The target is a DeoR family transcriptional regulator from Streptomyces, or possibly just one domain of it.

Target sequence: MTREERWRRLLDLLVERDGLEVEAAAEALGVSAATIRRDLDRLAEQQLLVRTRGGAVPHGVSYELPLRYRTS

The site spans two helical stretches and nearby loops, with hydrophobic side chains surrounded by charged and polar ones. The binder is a 124-residue nanobody, numbered straight along the chain rather than by an antibody scheme. All the structures and binding effects here are computed, not measured.

Starting nanobody: EVQLVESGGGLVRAGGSLRLSCAASLRTSSSYIFAMGWFRQDPGKEREFVAAISLIRGTTSYPDSVKGRFTISKDNARNAVYLQMNNLKPEDTAVYYCAVGILELREAEDYEYWGQGTQVTVSS

A model of the two together, with the target as the first chain:
């Protein structure tokens, strides 16, 4: 699984669950907790999510919405 | 899936300018368009990073080879980016590719979707 694919799946989990915890994400994606922490730190640095003590929550702003549509 | 539409390539004399455009459209609901970038490729060589921009923050990234000459900008309403290329040199001759990814990174493997490319030729 590439870094880009892992980040996309991580973002999917974050949105589906309205947040995530490091250990649960590591189990779901089949990677180490350390890998998940590094990913979350990198994505939070770029303001794509907000870190919490043991995980992350979505940014509560609309800029996430325009780039993730459902089309019928 | 994301469809990318590139335009603006052509032939120009050294010292001239070109403006490339790339528009992204969603083909499926599961695609993220958070960053867009430009890469270029000479025949027989690997793709070289040219510019990238975050569609979220507006943050840009450039290699030294184009800094001060090329400017990437975005239009979030159209999911589009533009590459203004000034003071063009013969070594800028290449096929230029637009790409979509999550962060404005410098490695081609970090971009998921790619355009078909547009030729830029700079004559001396």
């Amino acid at each position: 699984m590439t870094r880009e694919e892992r980040w996309r799946r991580l973002l999917d989990l974050l949105v589906e669950r309205d947040g995530l915890e490091v250990e649960a994400a590591a189990e779901a994606l089949g990677v180490s907790a350390a890998t998940i922490r590094r990913d979350l730190d990198r994505l939070a640095e770029q303001q794509l999510l907000v870190r919490t003590r043991g995980g992350a929550v979505p940014h509560g702003v609309s800029y996430e919405l325009p780039l993730r549509y459902r089309t019928s | 899936e994301v469809q990318l539409v590139e335009s603006g390539g052509g032939l120009v004399r050294a010292g001239g300018s070109l403006r490339l455009s790339c528009a992204a459209s969603l083909r499926t609901s599961s695609s993220y368009i958070f960053a867009m970038g430009w890469f270029r490729q000479d025949p027989g060589k690997e793709r070289e990073f040219v510019a990238a921009i975050s569609l979220i923050r507006g943050t840009t990234s450039y290699p030294d080879s184009v800094k001060g000459r090329f400017t990437i900008s975005k239009d979030n309403a159209r999911n589009a980016v533009y590459l203004q290329m000034n003071n063009l040199k013969p070594e800028d001759t290449a096929v230029y590719y637009c790409a979509v990814g999550i962060l404005e990174l410098r490695e081609a493997e970090d971009y998921e979707y790619w355009g078909q490319g547009t030729q830029v030729t700079v004559s001396s």

At the outset, Ile102, Leu103 and Leu105 in the binder's CDR3 gather around target Trp7. From CDR1, Tyr32 and Phe34 cover target Leu11, while CDR2 meets the target from Gln46 to Leu48. Each round starts from the best design so far, the parent sequence, and is judged against it.

Round 1 is Y32R/F34P, and honestly, the prediction looks like a step backward. In the parent, Tyr32 lies against target Arg8, Leu11 and Asp12 and hydrogen-bonds to Asp12, while Phe34 touches target Leu11 and Leu48. The mutant cannot be placed reliably. Losing both CDR1 rings probably costs packing, and proline may also distort the loop.

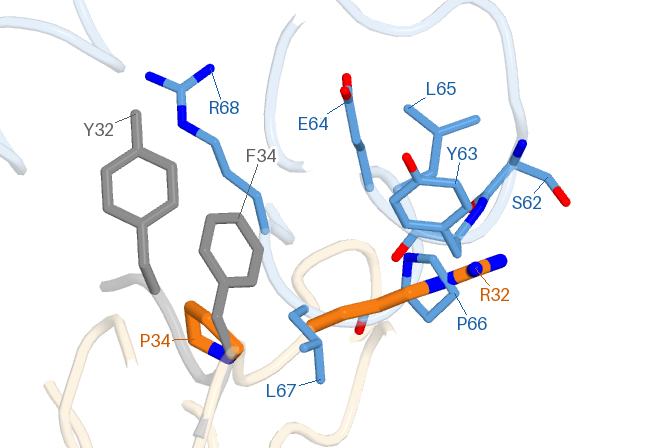
Y32R/F34P is laid onto the parent's pose near target Leu65, Pro66 and Leu67, with old side chains gray, new ones orange and target residues blue. These views use one predicted model apiece and draw its polar contacts as dashes; the text goes by what most predictions agree on, which may be fewer bonds.

Round 2 logs S29G/S31M. Predicted affinity for the target: worsened. In CDR1, Ser29 only grazes target Arg70 and Thr71, and Ser31 has no steady partner. With no dependable model of the new complex, the contacts don't explain this loss.

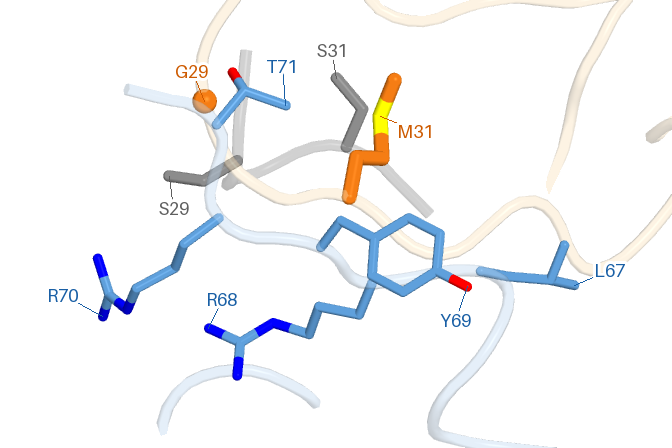
S29G/S31M is overlaid on the parent's pose beside target Leu67 through Thr71.

Following S31R/I102V in round 3, the complex shows impaired binding in the prediction. Binder Ile102 normally sits among target Trp7, Arg8 and Leu11, and valine, one carbon smaller, may fill that space less well. However, the variant's placement is uncertain, and the new CDR1 arginine could share the blame.

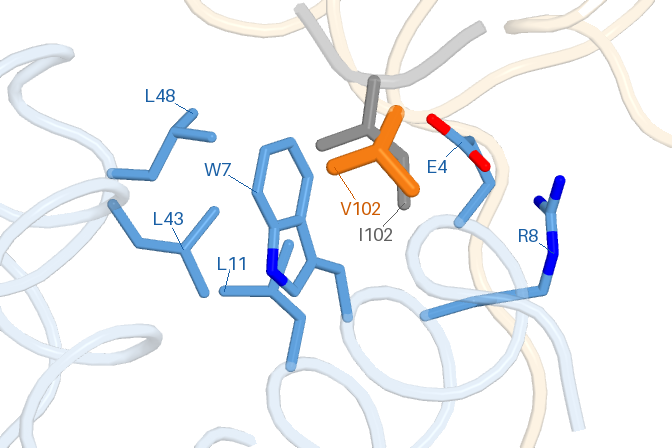
I102V is shown among target Trp7, Arg8 and Leu11.

Round 4's I56V/E112K variant is expected to show far stronger binding than the parent sequence. In CDR2, Val56 keeps the contact with target Leu48. In CDR3, Glu112 has a salt bridge to target Arg8 but also sits near the negative target Glu4. Lysine lies against both, so my inference is that relieving repulsion from Glu4 outweighs losing the bridge. Framework Asn79 also picks up target Leu67. Neither replacement is tested alone, and both carry forward.

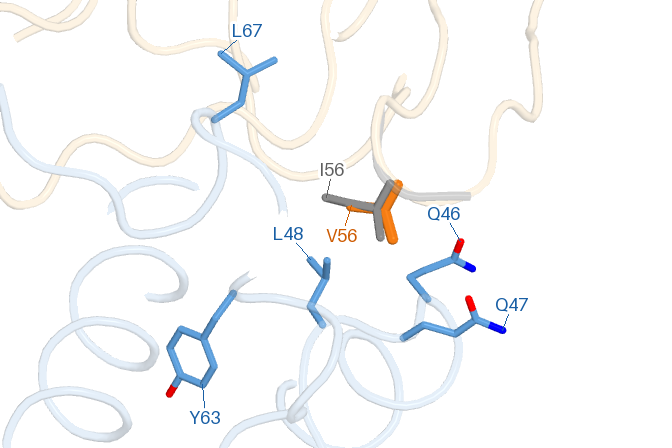
I56V is shown beside target Gln46, Gln47 and Leu48.

In round 5, I102V/K112E is predicted to bind far less avidly than the new parent. No convincing pose emerges. The pair trims the CDR3 side chain against target Trp7 and Leu11 and restores the negative charge near target Glu4, and either change could hurt.

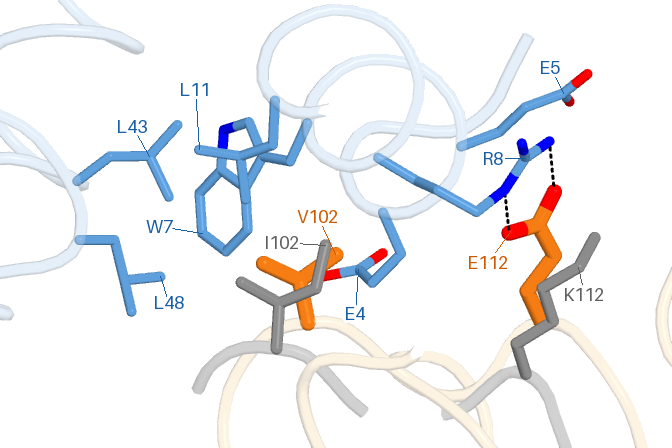
I102V/K112E is shown with target Glu4, Trp7, Arg8 and Leu11.

Round 6 brings Y111G/Y113I, which frankly looks like a big step backward in the modelling. Binder Tyr111 only brushes target Glu4, as Tyr113 does target Arg8, yet the mutant has no trustworthy pose. Such light contacts don't account for that. Perhaps the rings support the shape of CDR3.

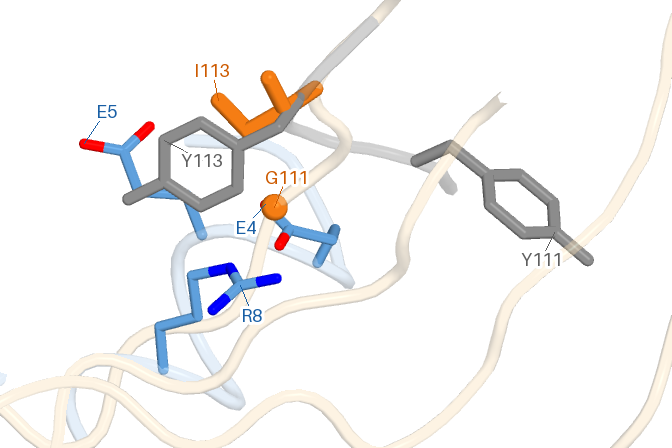
Y111G/Y113I is superimposed on the parent's pose near target Glu4, Glu5 and Arg8.

For round 7, the entry is A35V/K112E. Computed affinity: much worse. Binder Ala35, in CDR1, has no steady target contact, whereas Lys112 rests on target Glu4 and Arg8. The new geometry is unresolved. A second loss with glutamate fits the repulsion idea, though valine could also disturb the nanobody's own packing.

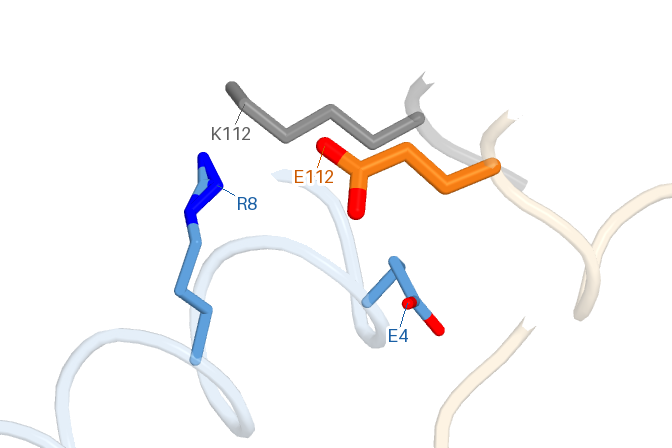
K112E is shown next to target Glu4 and Arg8.

After R27W/D110N in round 8, modelled binding is severely impaired. Arg27 in CDR1 has no regular partner, but Asp110 in CDR3 forms a salt bridge with target Arg3. Neutral asparagine cannot keep that charge pairing, which makes it a suspect. Without a reliable pose, I can't clear the bulky tryptophan either.

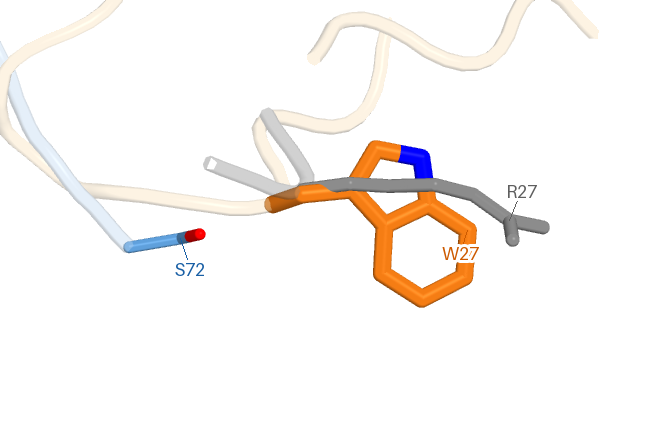
R27W is laid onto the parent's pose near target Ser72.

Round 9's I33Y/I102R variant is expected to bind much more weakly than the parent sequence. Binder Ile33 touches target Leu67, and Ile102 occupies the patch at target Trp7 and Leu11. The variant finds no clear placement. Arginine would put a charge on that greasy surface, right beside target Arg8, and tyrosine may crowd CDR1.

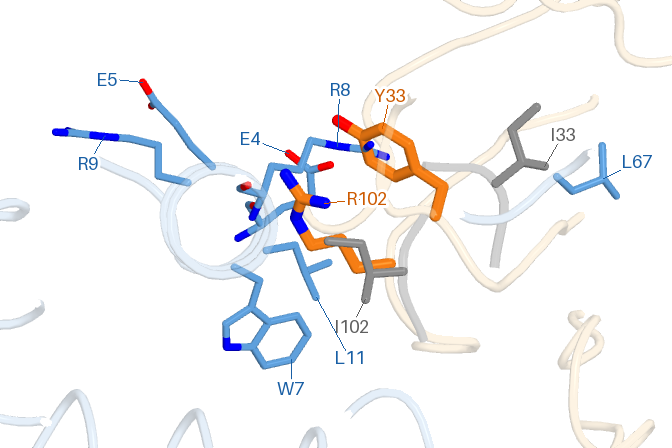
I33Y/I102R is overlaid on the parent's pose with target Trp7, Arg8, Leu11 and Leu67.

The L26F/I33T variant of round 10 is predicted to bind less avidly than the parent. Within CDR1, Phe26 gains a contact with target Leu67, while the smaller, more polar Thr33 gives up isoleucine's hold on that same residue. Binder Phe34 also loses target Leu11. The new ring apparently doesn't repay the lost packing.

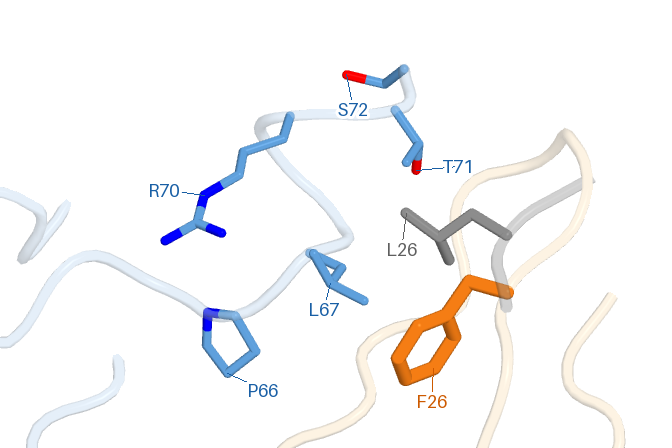
L26F is shown near target Pro66, Leu67 and Arg70.

Round 11 is V56L/L105R, and honestly, it looks like a large computed setback. Binder Val56 meets target Leu48, and Leu105 leans on target Trp7. No pose is firm enough to show what replaces those contacts. Leucine may fit CDR2 less well, or the arginine may be unwelcome near the positive target Arg3.

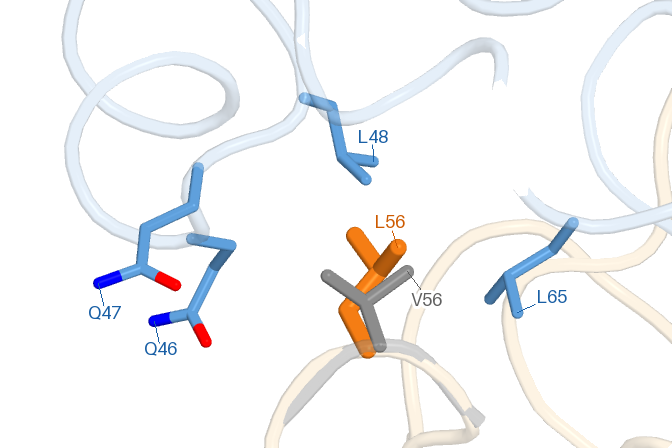
V56L is superimposed on the parent's pose beside target Gln46, Gln47, Leu48 and Leu65.

Round 12 logs V100G/L103D. Predicted affinity: about maintained. In CDR3, Gly100 loses a faint contact with target Arg8. Binder Asp103 keeps leucine's packing against target Trp7 and Gln46, and adds a salt bridge to target Arg42 and a hydrogen bond to Gln46. But the pose shifts, separating binder Phe34 from target Leu11 and binder Asn79 from target Leu67. The gains and losses seem to cancel, and the parent stays.

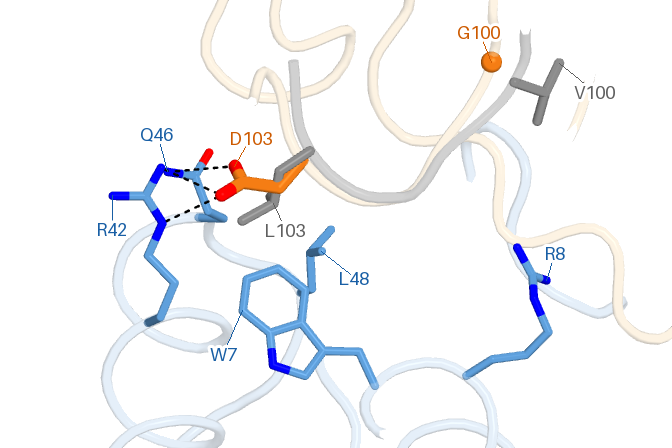
V100G/L103D is shown with target Trp7, Arg8, Arg42 and Gln46.

Following Y32F/G101A in round 13, predicted binding falls sharply. The parent's Tyr32 hydrogen-bonds to target Asp12 and to the backbone of Leu11 and Asp12, and phenylalanine lacks the hydroxyl for such bonds. Binder Gly101 just skims target Arg8, where an added methyl might strain CDR3. Both explanations are tentative, since the variant can't be positioned with confidence.

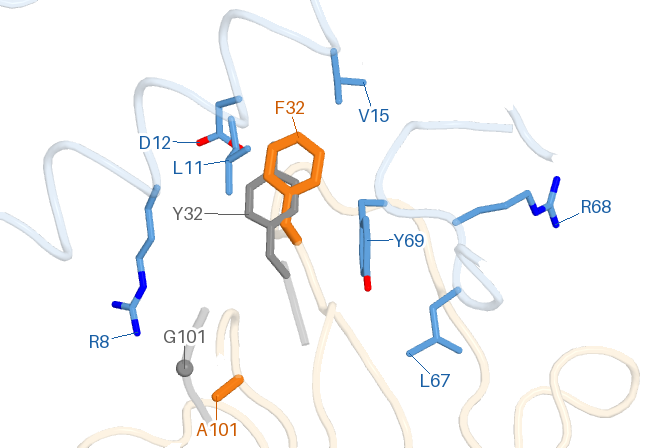
Y32F/G101A is shown with target Arg8, Leu11, Asp12 and Val15.

Round 14's L105R/K112L variant is expected to show far weaker binding than the parent sequence. Binder Arg105 leaves target Trp7 and finds no steady substitute. Leu112 touches target Glu4, Glu5 and Arg8 but offers the glutamates no countercharge. The pose shifts, bringing binder Asp110 near the like-charged Glu4 and costing binder Tyr32 its packing on target Leu11 and its hydrogen bonds to Asp12. New contacts, from Tyr32 to target Val15 and from Val56 to target Tyr63, apparently don't compensate.

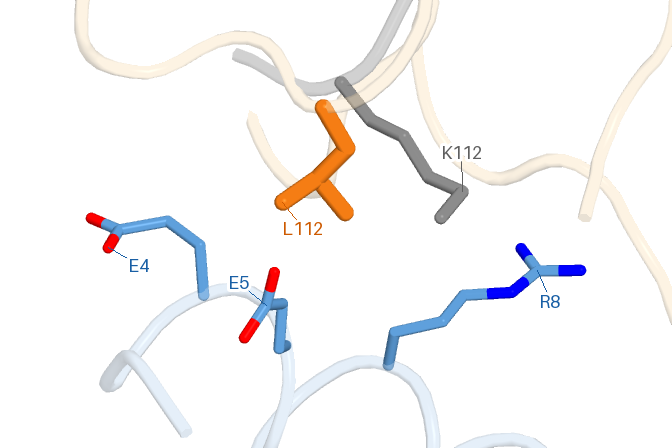
K112L is shown against target Glu4, Glu5 and Arg8.

In round 15, R57T/L105S is predicted to bind more avidly than the parent. In CDR2, Thr57 preserves arginine's hydrogen bond to target Gln46 and its packing on Gln46 and Gln47. In CDR3, Ser105 gives up target Trp7 and merely grazes target Arg3. Elsewhere, binder Ser54 gains a hydrogen bond to Gln46, Asp110 settles against Trp7, and Phe34 reaches target Leu65, although Val56 loses target Leu48 and Asn79 loses target Leu67. Smaller side chains may let their neighbors seat better. Both replacements carry forward.

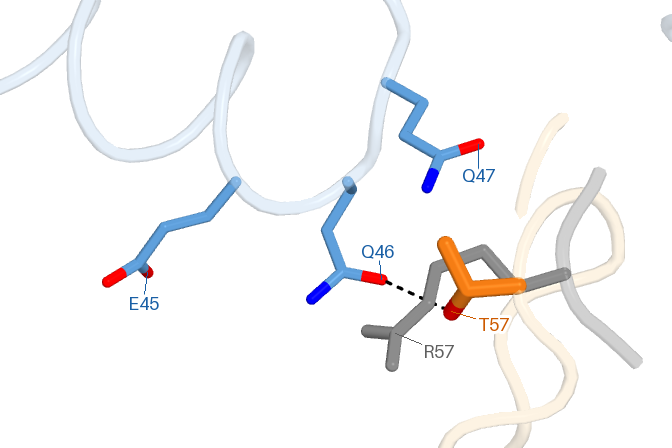
R57T is shown beside target Glu45, Gln46 and Gln47.

Round 16 brings M36A/E104P, which frankly looks like an improvement in the modelling. Binder position 36, in CDR1, has no steady target contact either way. In CDR3, Glu104 hardly reaches target Arg42 and Gln46, whereas proline rests against Gln46 and may stiffen the loop in a useful shape. Binder Phe34 also adds target Pro66. An indirect contribution from Ala36 remains possible, and both replacements join the parent sequence.

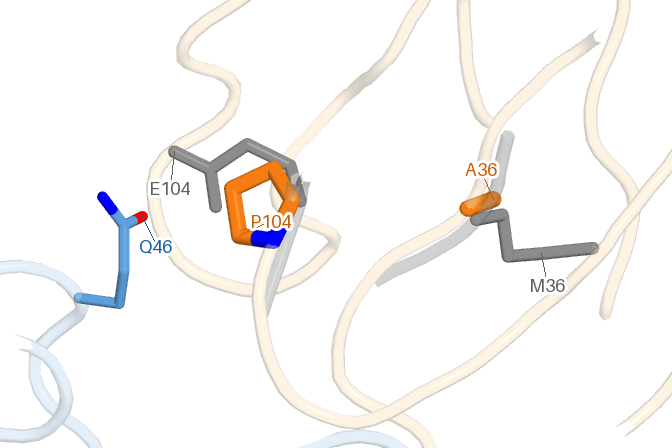
M36A/E104P is shown with target Gln46.

For round 17, the entry is L26V/S30G. Computed affinity: essentially unchanged. In CDR1, Val26 gains target Tyr69 and Thr71 where leucine has no steady partner, and Gly30 drops a light touch on Tyr69. Framework Asn79 also reaches Tyr69, but binder Lys112 loses target Arg8. The trade brings no clear benefit, so the parent is kept.

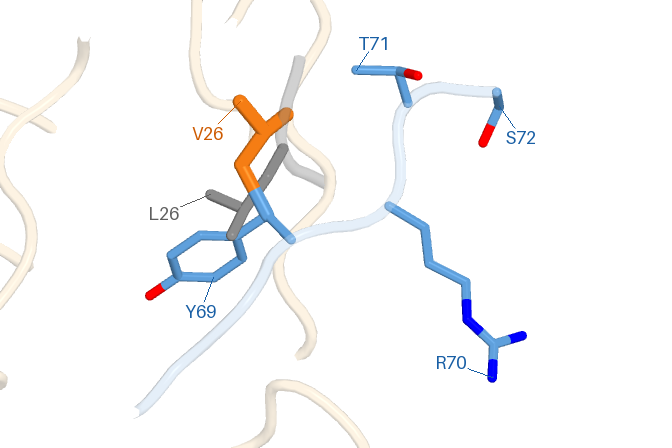
L26V is shown near target Tyr69, Arg70 and Thr71.

The best design overall is the one from round 16. It carries M36A/I56V/R57T/E104P/L105S/E112K and is predicted to bind far better than the start, with a confidently modelled interface.

Final nanobody: EVQLVESGGGLVRAGGSLRLSCAASLRTSSSYIFAAGWFRQDPGKEREFVAAISLVTGTTSYPDSVKGRFTISKDNARNAVYLQMNNLKPEDTAVYYCAVGILPSREAEDYKYWGQGTQVTVSS

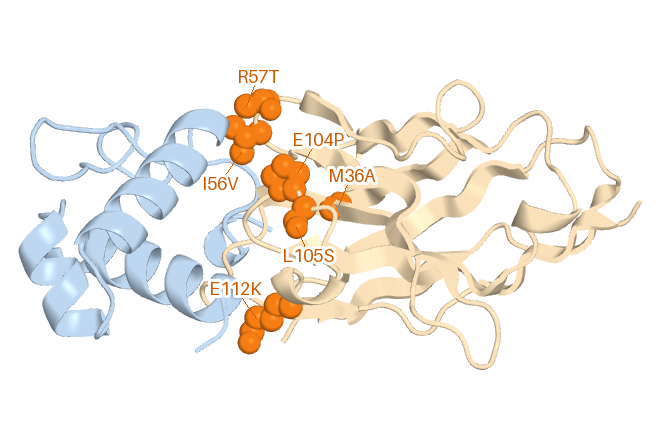
The whole final complex is shown with the target pale blue, the binder pale orange and the side chains that differ from the start as orange spheres.

For this target, the predictions favor a hydrophobic center with well-matched polar edges. Binder Ile102 covers target Trp7 and Leu11, and Leu103 spans target Trp7, Arg42, Leu43 and Gln46, though aspartate there breaks even alongside V100G. In CDR1, they favor Tyr32 for packing and hydrogen bonding at target Asp12, and an aromatic Phe34 against target Leu48, Leu65 and Pro66. Target Gln46 suits compact binder residues, with Ser54 and Thr57 supplying hydrogen bonds and Pro104 supplying packing. The preferred binder charges are a negative Asp110 by target Arg3 and a positive Lys112 by target Glu4, while a small serine suffices at 105.

The predictions argue against shrinking or charging binder position 102, putting arginine at 105 or glutamate or leucine at 112, neutralizing Asp110, and replacing Tyr32, Ile33, Phe34 or the CDR3 tyrosines. Every replacement here comes paired with another, so these preferences are firmer for the combinations than for any single residue.